Interviewer: The target is a tail assembly chaperone from Hyphomicrobiales: MLRLAPSSEPYWLDLLPGVRVRVRPVTVAMMLAAREAVSKVIRGEDRDDLDLRTNIALVGELARRAIIEWEGVGDADGVPVPATPETIDLLMTVWAAFDEFDSRYVIPALKRDAEKNASSSSPPGTSAGETNTAPPAA

The starting minibinder is: SKISELIRKAVEYAKNNNNPIEAKLYAREAYEIVKDDDDDDDEVFDLLADLFIYVRVIKVKNS

The two are predicted to dock like this:
Amino acid sequence: MLRLAPSSEPYWLDLLPGVRVRVRPVTVAMMLAAREAVSKVIRGEDRDDLDLRTNIALVGELARRAIIEWEGVGDADGVPVPATPETIDLLMTVWAAFDEFDSRYVIPALKRDAEKNASSSSPPGTSAGETNTAPPAA
Amino acid sequence: SKISELIRKAVEYAKNNNNPIEAKLYAREAYEIVKDDDDDDDEVFDLLADLFIYVRVIKVKNS
Repeated sequence: MLRLAPSSEPYWLDLLPGVRVRVRPVTVAMMLAAREAVSKVIRGEDRDDLDLRTNIALVGELARRAIIEWEGVGDADGVPVPATPETIDLLMTVWAAFDEFDSRYVIPALKRDAEKNASSSSPPGTSAGETNTAPPAA
Repeated sequence: SKISELIRKAVEYAKNNNNPIEAKLYAREAYEIVKDDDDDDDEVFDLLADLFIYVRVIKVKNS
């Protein structure tokens, strides 16, 4: 299936039972901010767990910029709280929410960005629609 | 710089062979050289950031 008109409308992602976030599609500005967040981790003096810490920085930066609103998130008393950078950071500390956001939002955004940057560098064949004359699972 | 050339070559090699594991190893090696050399070249850190991001999604060629 070939789709030439990318959506700009926000949409909902289910993260946990009873928890969903409304996100905007990724933009170039968001990707630049995420790259800067990763660069800051790399520049830091801590050399341990670099893969993990760069992933956390990448996912967190995109989450803060992508999430517009949510449902099913409240304070300690169960009172709904709004999505703000601070409460989004708290949501991302919940492992299952982080992992689901990463796999459903971040990874696809990175794949789209990599395809733009790698338009001439798919070495063993073409990737222009090619990966999917075959079934996606394969 | 010579370090930035090394990083570019490592990325190019991994992409040409569709081998994200080798790209990760070269990225780790380049990172260690940069940190040991105390080089603050912004271009090098930008290349490293790109490499760590793209390693997550570098496609093994495959159809």

Designer: Every structure and outcome here is computed, with no experimental confirmation.

Interviewer: Does the binder variant with Asn16→Asp, Asp36→Ala, Ile53→Leu and Arg56→His retain less affinity than the starting design?

Designer: No, its predicted affinity is about the same, so the starting design remains the current lead. Ala36 gives up a salt bridge to target Arg47, and His56 trades one with target Asp102 for a hydrogen bond. Binder Lys59 now pairs with that aspartate, perhaps compensating, while Leu53 still rests against target Arg35 and Val38.

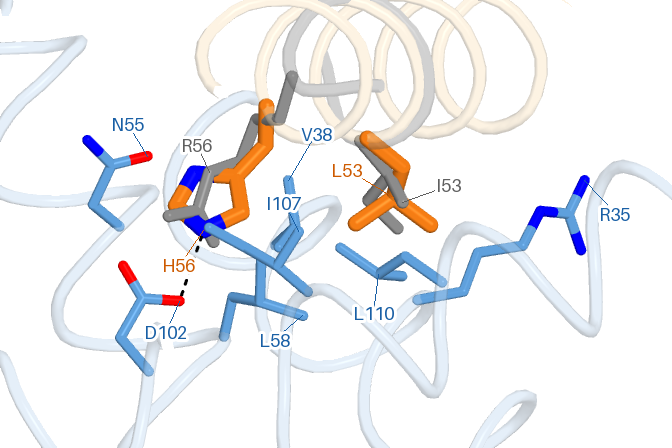
Arg56→His and Ile53→Leu, with old side chains gray, new ones orange, and target residues, including Val38 and Asp102, blue. In every panel, a dashed line is a polar contact in that particular model; the description keeps to bonds found in a majority of the models.

Interviewer: Would a variant with Lys15→Arg, Phe45→Asp and Leu48→Met outcompete the current lead?

Designer: No, it is predicted to lose. It has no reliable bound arrangement, so its contacts are unknown. Phe45 and Leu48, on the binder's third helix, cover target Ile42 in the current lead, and a charged aspartate probably suits that greasy surface poorly.

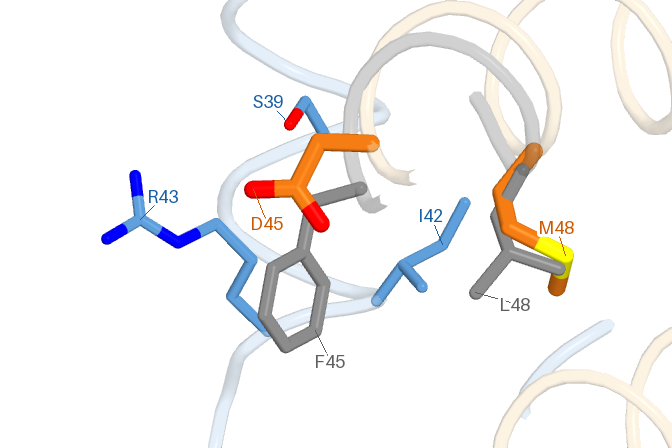
Phe45→Asp and Leu48→Met, with target Ser39, Ile42 and Arg43.

Interviewer: How would binding shift if the binder took on Asp42→Glu, Leu48→Arg and Arg56→Gln?

Designer: It would likely weaken greatly, and the prediction cannot place the binder with confidence. Arg48 puts a charge where leucine meets target Ile42, and neutral Gln56 cannot keep the salt bridge to target Asp102. Either could be costly.

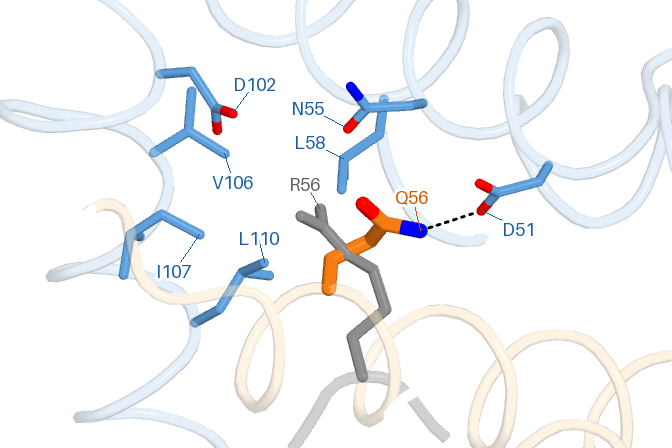
Arg56→Gln, with target Asn55, Asp102 and Leu110.

Interviewer: How's binding affected by Asp42→Asn, Ala49→Tyr and Ile53→Lys?

Designer: Very negatively in the prediction, again without a trustworthy complex. Asn42 lacks the charge that pairs with target Arg43. Tyrosine may be too large where Ala49 fits against target Val38 and Ser39, and lysine may suit Ile53's place beside target Val38 and Leu110 poorly.

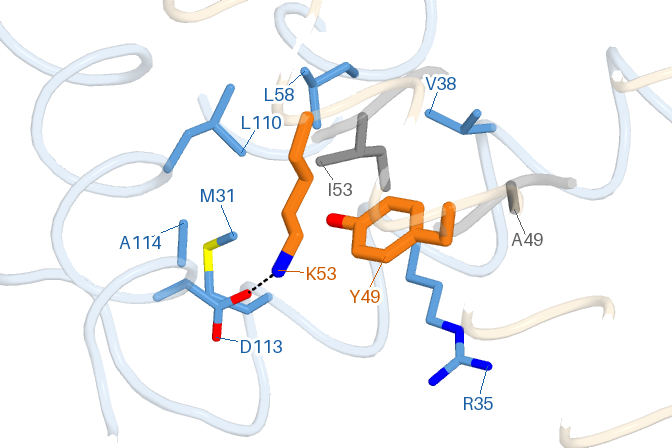
Ile53→Lys and Ala49→Tyr, with target Arg35, Val38 and Leu110.

Interviewer: Does the Asn16→Arg, Tyr31→Ser and Asp46→Val variant retain less affinity than the current lead?

Designer: Yes, it is predicted to retain less. Tyr31, on the binder's second helix, lies across target Ile42, Arg47 and Leu50, whereas little serine hardly reaches that patch. Binder Asp36 also loses its salt bridge to target Arg47. The other edited positions make little contact, so the missing ring is the likeliest cause.

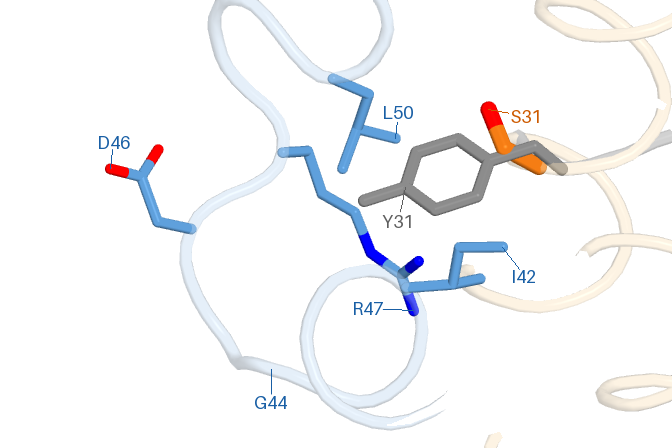
Tyr31→Ser, with target Ile42, Arg47 and Leu50.

Interviewer: Would a variant with Ser4→Lys, Leu25→Arg, Ala27→Lys and Val60→Ala outcompete the current lead?

Designer: Yes, by a wide predicted margin, and it becomes the current lead. Lys27 reaches from the second helix to form a salt bridge with target Asp51, which alanine cannot do. Ala60 settles against target Ile107, where valine has no lasting contact, and binder Asp46 gains a hydrogen bond to target Ser39. Lys4 and Arg25 stay off the interface. The new charge pair and closer fit plausibly help, though neither is tested alone.

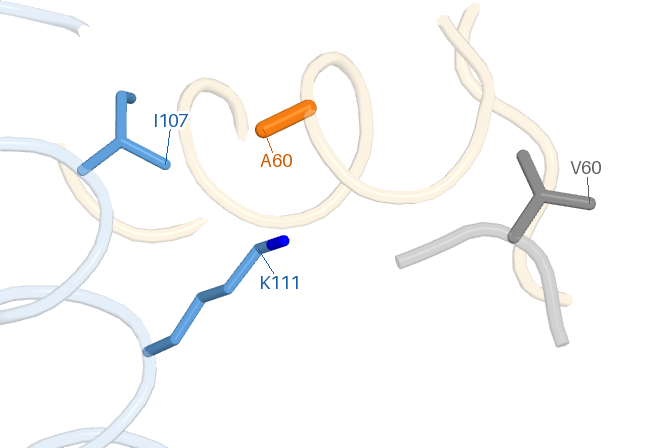
Val60→Ala, with target Ile107 and Lys111 and the old binder overlaid on the new pose.

Interviewer: How would binding shift with Leu6→Phe, Lys27→Arg and Lys35→Arg?

Designer: It is expected to stay about level, so the current lead stands. Arg27 keeps the salt bridge to target Asp51, suggesting that either positive side chain serves. Arg35 still hydrogen bonds to the target backbone at Ile42 and Gly44, but lets go of Arg43 and Arg47. Phe6 picks up target Pro135.

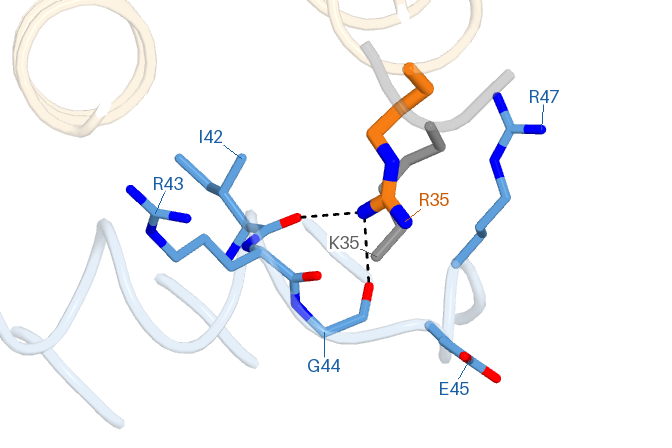
Lys35→Arg, with target Ile42, Arg43, Gly44 and Arg47.

Interviewer: How's binding affected by Lys24→Tyr, Phe45→Tyr, Arg56→Lys and Val57→Leu?

Designer: Positively, by the prediction, and all four edits carry forward. Tyr24 leans on target Asp51 and hydrogen bonds to it, where lysine only grazes it. Tyr45 preserves the ring over target Ile42 and Arg43. Lys56 keeps the salt bridge to target Asp102 while adding contact with Leu58 and Ile107, and Leu57 stays against target Leu110 and Lys111. The gain may be shared among them.

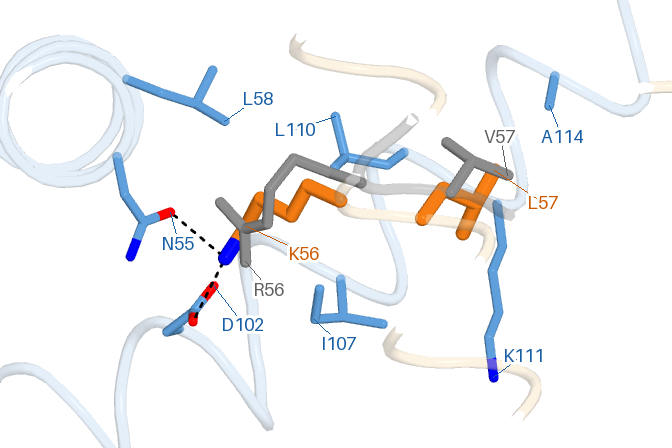
Arg56→Lys and Val57→Leu, with target Asp102, Leu110 and Lys111.

Interviewer: Does the Lys35→Arg, Tyr45→Arg, Ala49→Ser and Phe52→Asp variant retain less affinity than the current lead?

Designer: Yes, far less as modelled, and the binder shifts position. Phe52 nestles against target Ile42, Leu50 and Thr54, a largely hydrophobic patch that aspartate all but abandons. Arg35 and Arg45 sit near target Arg47 and Arg43, respectively, where like charges probably repel. Ser49's hydrogen bond to the target's Arg35 apparently cannot compensate.

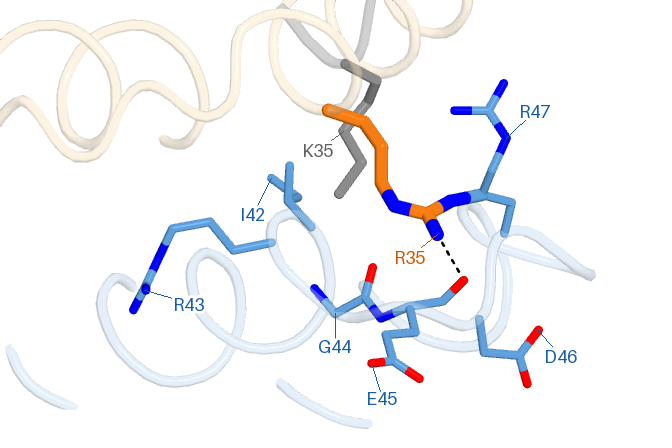
Lys35→Arg, with target Ile42, Gly44 and Arg47.

Interviewer: Would a variant with Leu6→Arg, Lys15→Arg and Asp46→Gly outcompete the current lead?

Designer: Yes, it is expected to, and it takes over. Asp46 hydrogen bonds to target Ser39 but sits close to the target's negative Glu36. Glycine removes that charge and makes a backbone hydrogen bond to target Arg35. Neither new arginine has a steady partner in this variant, so relief of repulsion is a reasonable inference.

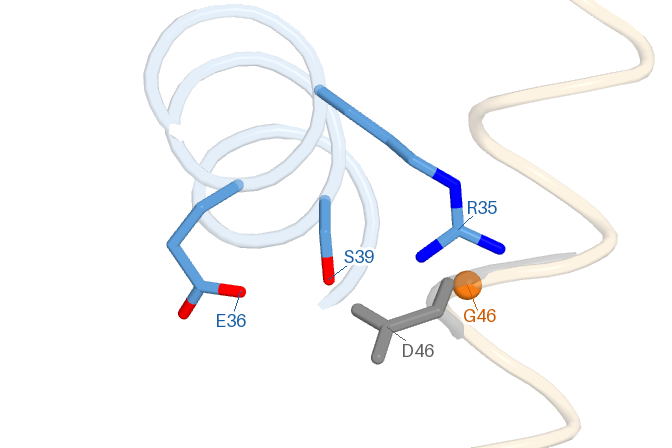
Asp46→Gly, with target Arg35, Glu36 and Ser39.

Interviewer: How would binding shift if the binder took on Lys35→Arg, Tyr45→Arg, Gly46→Gln and Phe52→Ala?

Designer: It is predicted to weaken sharply. Ala52 loses the ring's contacts with target Ile42, Leu50 and Thr54, and binder Arg35 again approaches target Arg47. Arg45 finds a salt bridge with target Glu36, and Gln46 hydrogen bonds to the target's Arg35, but these polar gains seem a poor exchange for aromatic packing.

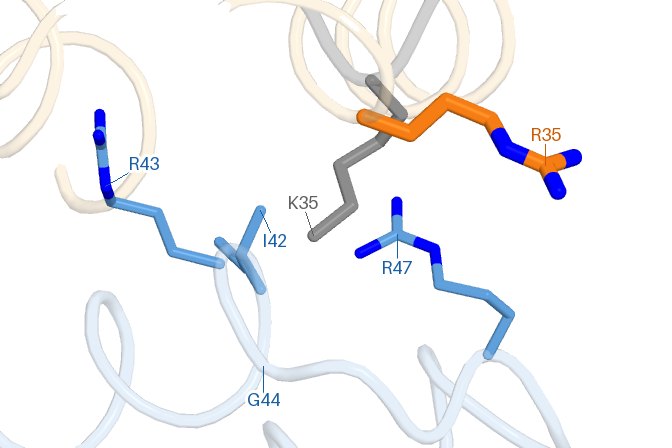
Lys35→Arg, with target Ile42, Arg43, Gly44 and Arg47.

Interviewer: How's binding affected by Lys27→Met, Tyr31→Arg, Lys35→Arg and Leu57→Arg?

Designer: Predicted binding suffers badly. Met27 drops the salt bridge to target Asp51. Arg31 takes it over but leaves target Ile42, as does binder Phe52. Arg35 loses lysine's hydrogen bonds to the target backbone, while Arg57 keeps leucine's neighbours. Uncovering the hydrophobic patch may matter most, since an earlier variant tolerates Lys35→Arg.

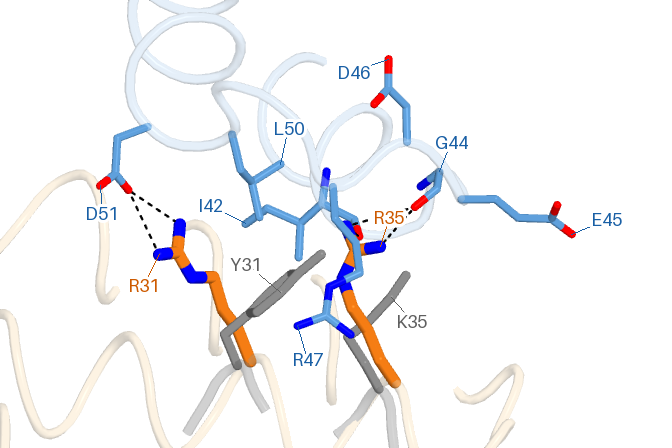
Lys35→Arg and Tyr31→Arg, with target Ile42, Arg47, Leu50 and Asp51.

Interviewer: Does the Asn19→Ser, Tyr54→Ala and Lys61→Leu variant retain less affinity than the current lead?

Designer: No, it is computed to hold more, and becomes the current lead. Leu61 lies against target Lys111, where the binder's lysine has no steady contact, perhaps because leucine can meet that side chain's hydrocarbon stem without repulsion. Ala54 gives up contact with target Ala114, and Ser19 sits in a loop off the interface. Binder Lys56 also regains packing against target Asn55. No single edit can take the credit.

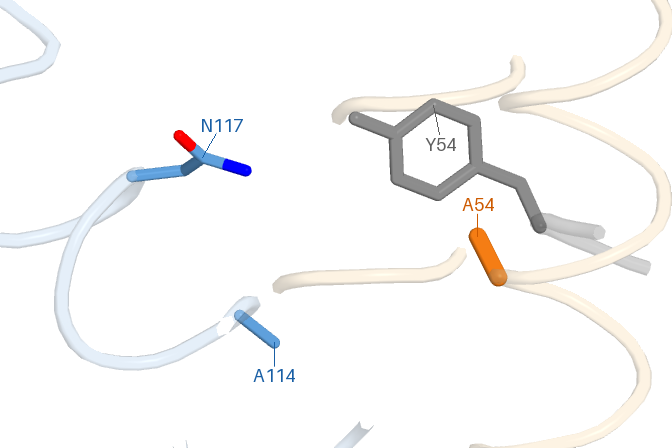
Tyr54→Ala, with target Ala114 and Asn117.

Interviewer: Would a variant with Tyr45→Phe, Lys56→Arg, Leu57→Ala and Leu61→Phe outcompete the current lead?

Designer: No, the prediction has it losing. Phe45 and Arg56 keep most of their predecessors' contacts. Ala57 still meets target Leu110 and Lys111, but offers less surface, and Phe61 loses hold of target Lys111. Thinner packing at this end of the third helix could explain it.

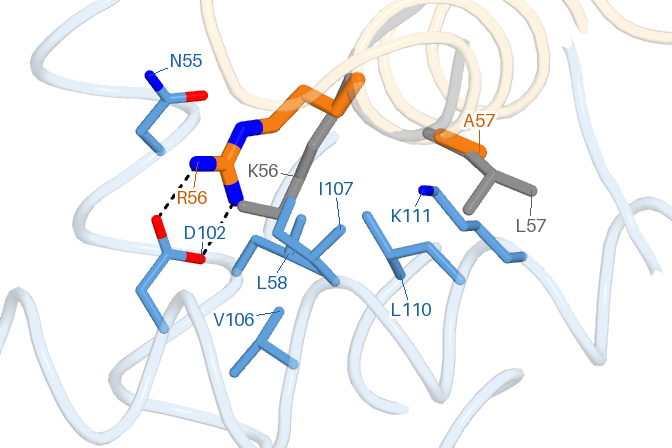
Lys56→Arg and Leu57→Ala, with target Asp102, Leu110 and Lys111 and the old binder overlaid on the new pose.

Interviewer: How would binding shift with Arg15→Lys, Lys35→Gln and Lys56→Tyr?

Designer: Modelled binding weakens, and the binder moves on the target. Gln35 loses the hydrogen bonds to the backbone of target Ile42, Arg43 and Gly44. Tyr56 packs broadly, but offers target Asp102 a hydrogen bond in place of a salt bridge. Lys15 only brushes target Asn117, which arginine rests against. Both lost lysines may matter.

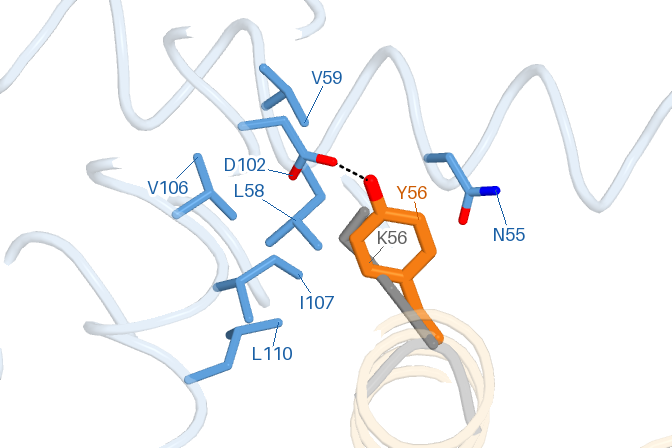
Lys56→Tyr, with target Asn55, Leu58, Asp102 and Leu110.

Interviewer: How's binding affected by Arg6→Ile, Tyr24→Gln, Lys35→Glu and Lys56→Tyr?

Designer: Negatively, according to the prediction. Glu35 pairs with target Arg47, but binder Glu32 and Asp36 lose their salt bridges to it, and glutamate cannot donate lysine's hydrogen bonds to the backbone. Tyr56 again forfeits the charge pair with target Asp102. Gln24 keeps the hydrogen bond to target Asp51, while Ile6 leaves target Ala138. The new pairing apparently cannot cover these losses.

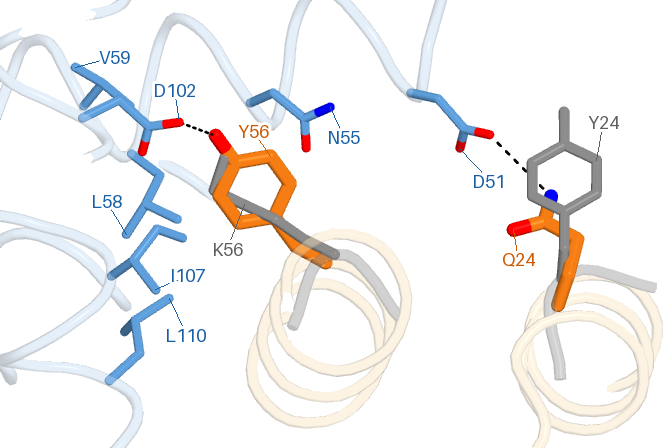
Lys56→Tyr and Tyr24→Gln, with target Asp51, Asn55 and Asp102.

Interviewer: Which design comes out best overall?

Designer: The variant that adds Asn19→Ser, Tyr54→Ala and Lys61→Leu to the earlier retained edits. Its interface is confidently modelled, and it is predicted to bind far better than the start. Its sequence is: SKIKERIRKAVEYARNNNSPIEAYRYKREAYEIVKDDDDDDDEVYGLLADLFIAVKLIKALNS

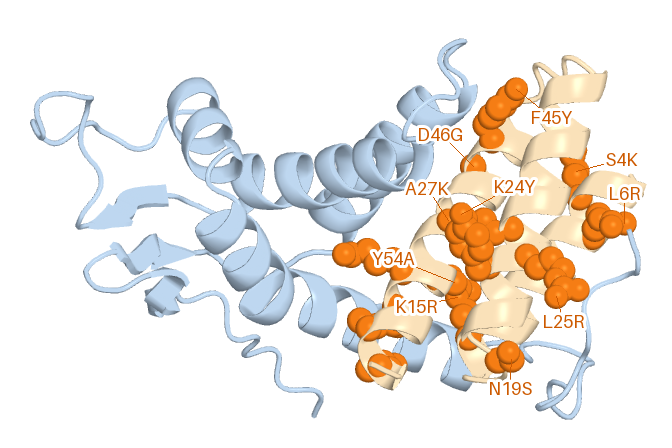
The final complex, with the target pale blue, the binder pale orange, and side chains that differ from the start as orange spheres.

Interviewer: What does this target want from a binder?

Designer: The predictions favor a hydrophobic core on the binder's second and third helices: aromatic rings at 31, 45 and 52 and leucine at 48 around target Ile42, with small Ala49 and aliphatic Ile53 against target Val38. Further along, binder Leu57, Ala60 and Leu61 suit target Ile107, Leu110 and Lys111.

Around that core, they favor a positive residue at binder position 27 and a hydrogen bond donor at 24 for target Asp51, Lys56 for target Asp102, and Lys35 for the target backbone. Acids at binder positions 32, 36, 42 and 50 meet the target's arginines.

Because the edits come in groups, each preference is an inference. Still, the predictions argue against charging or shrinking the core aromatics, removing the positive charge at binder position 35 or 56, and keeping an acid at 46 beside target Glu36.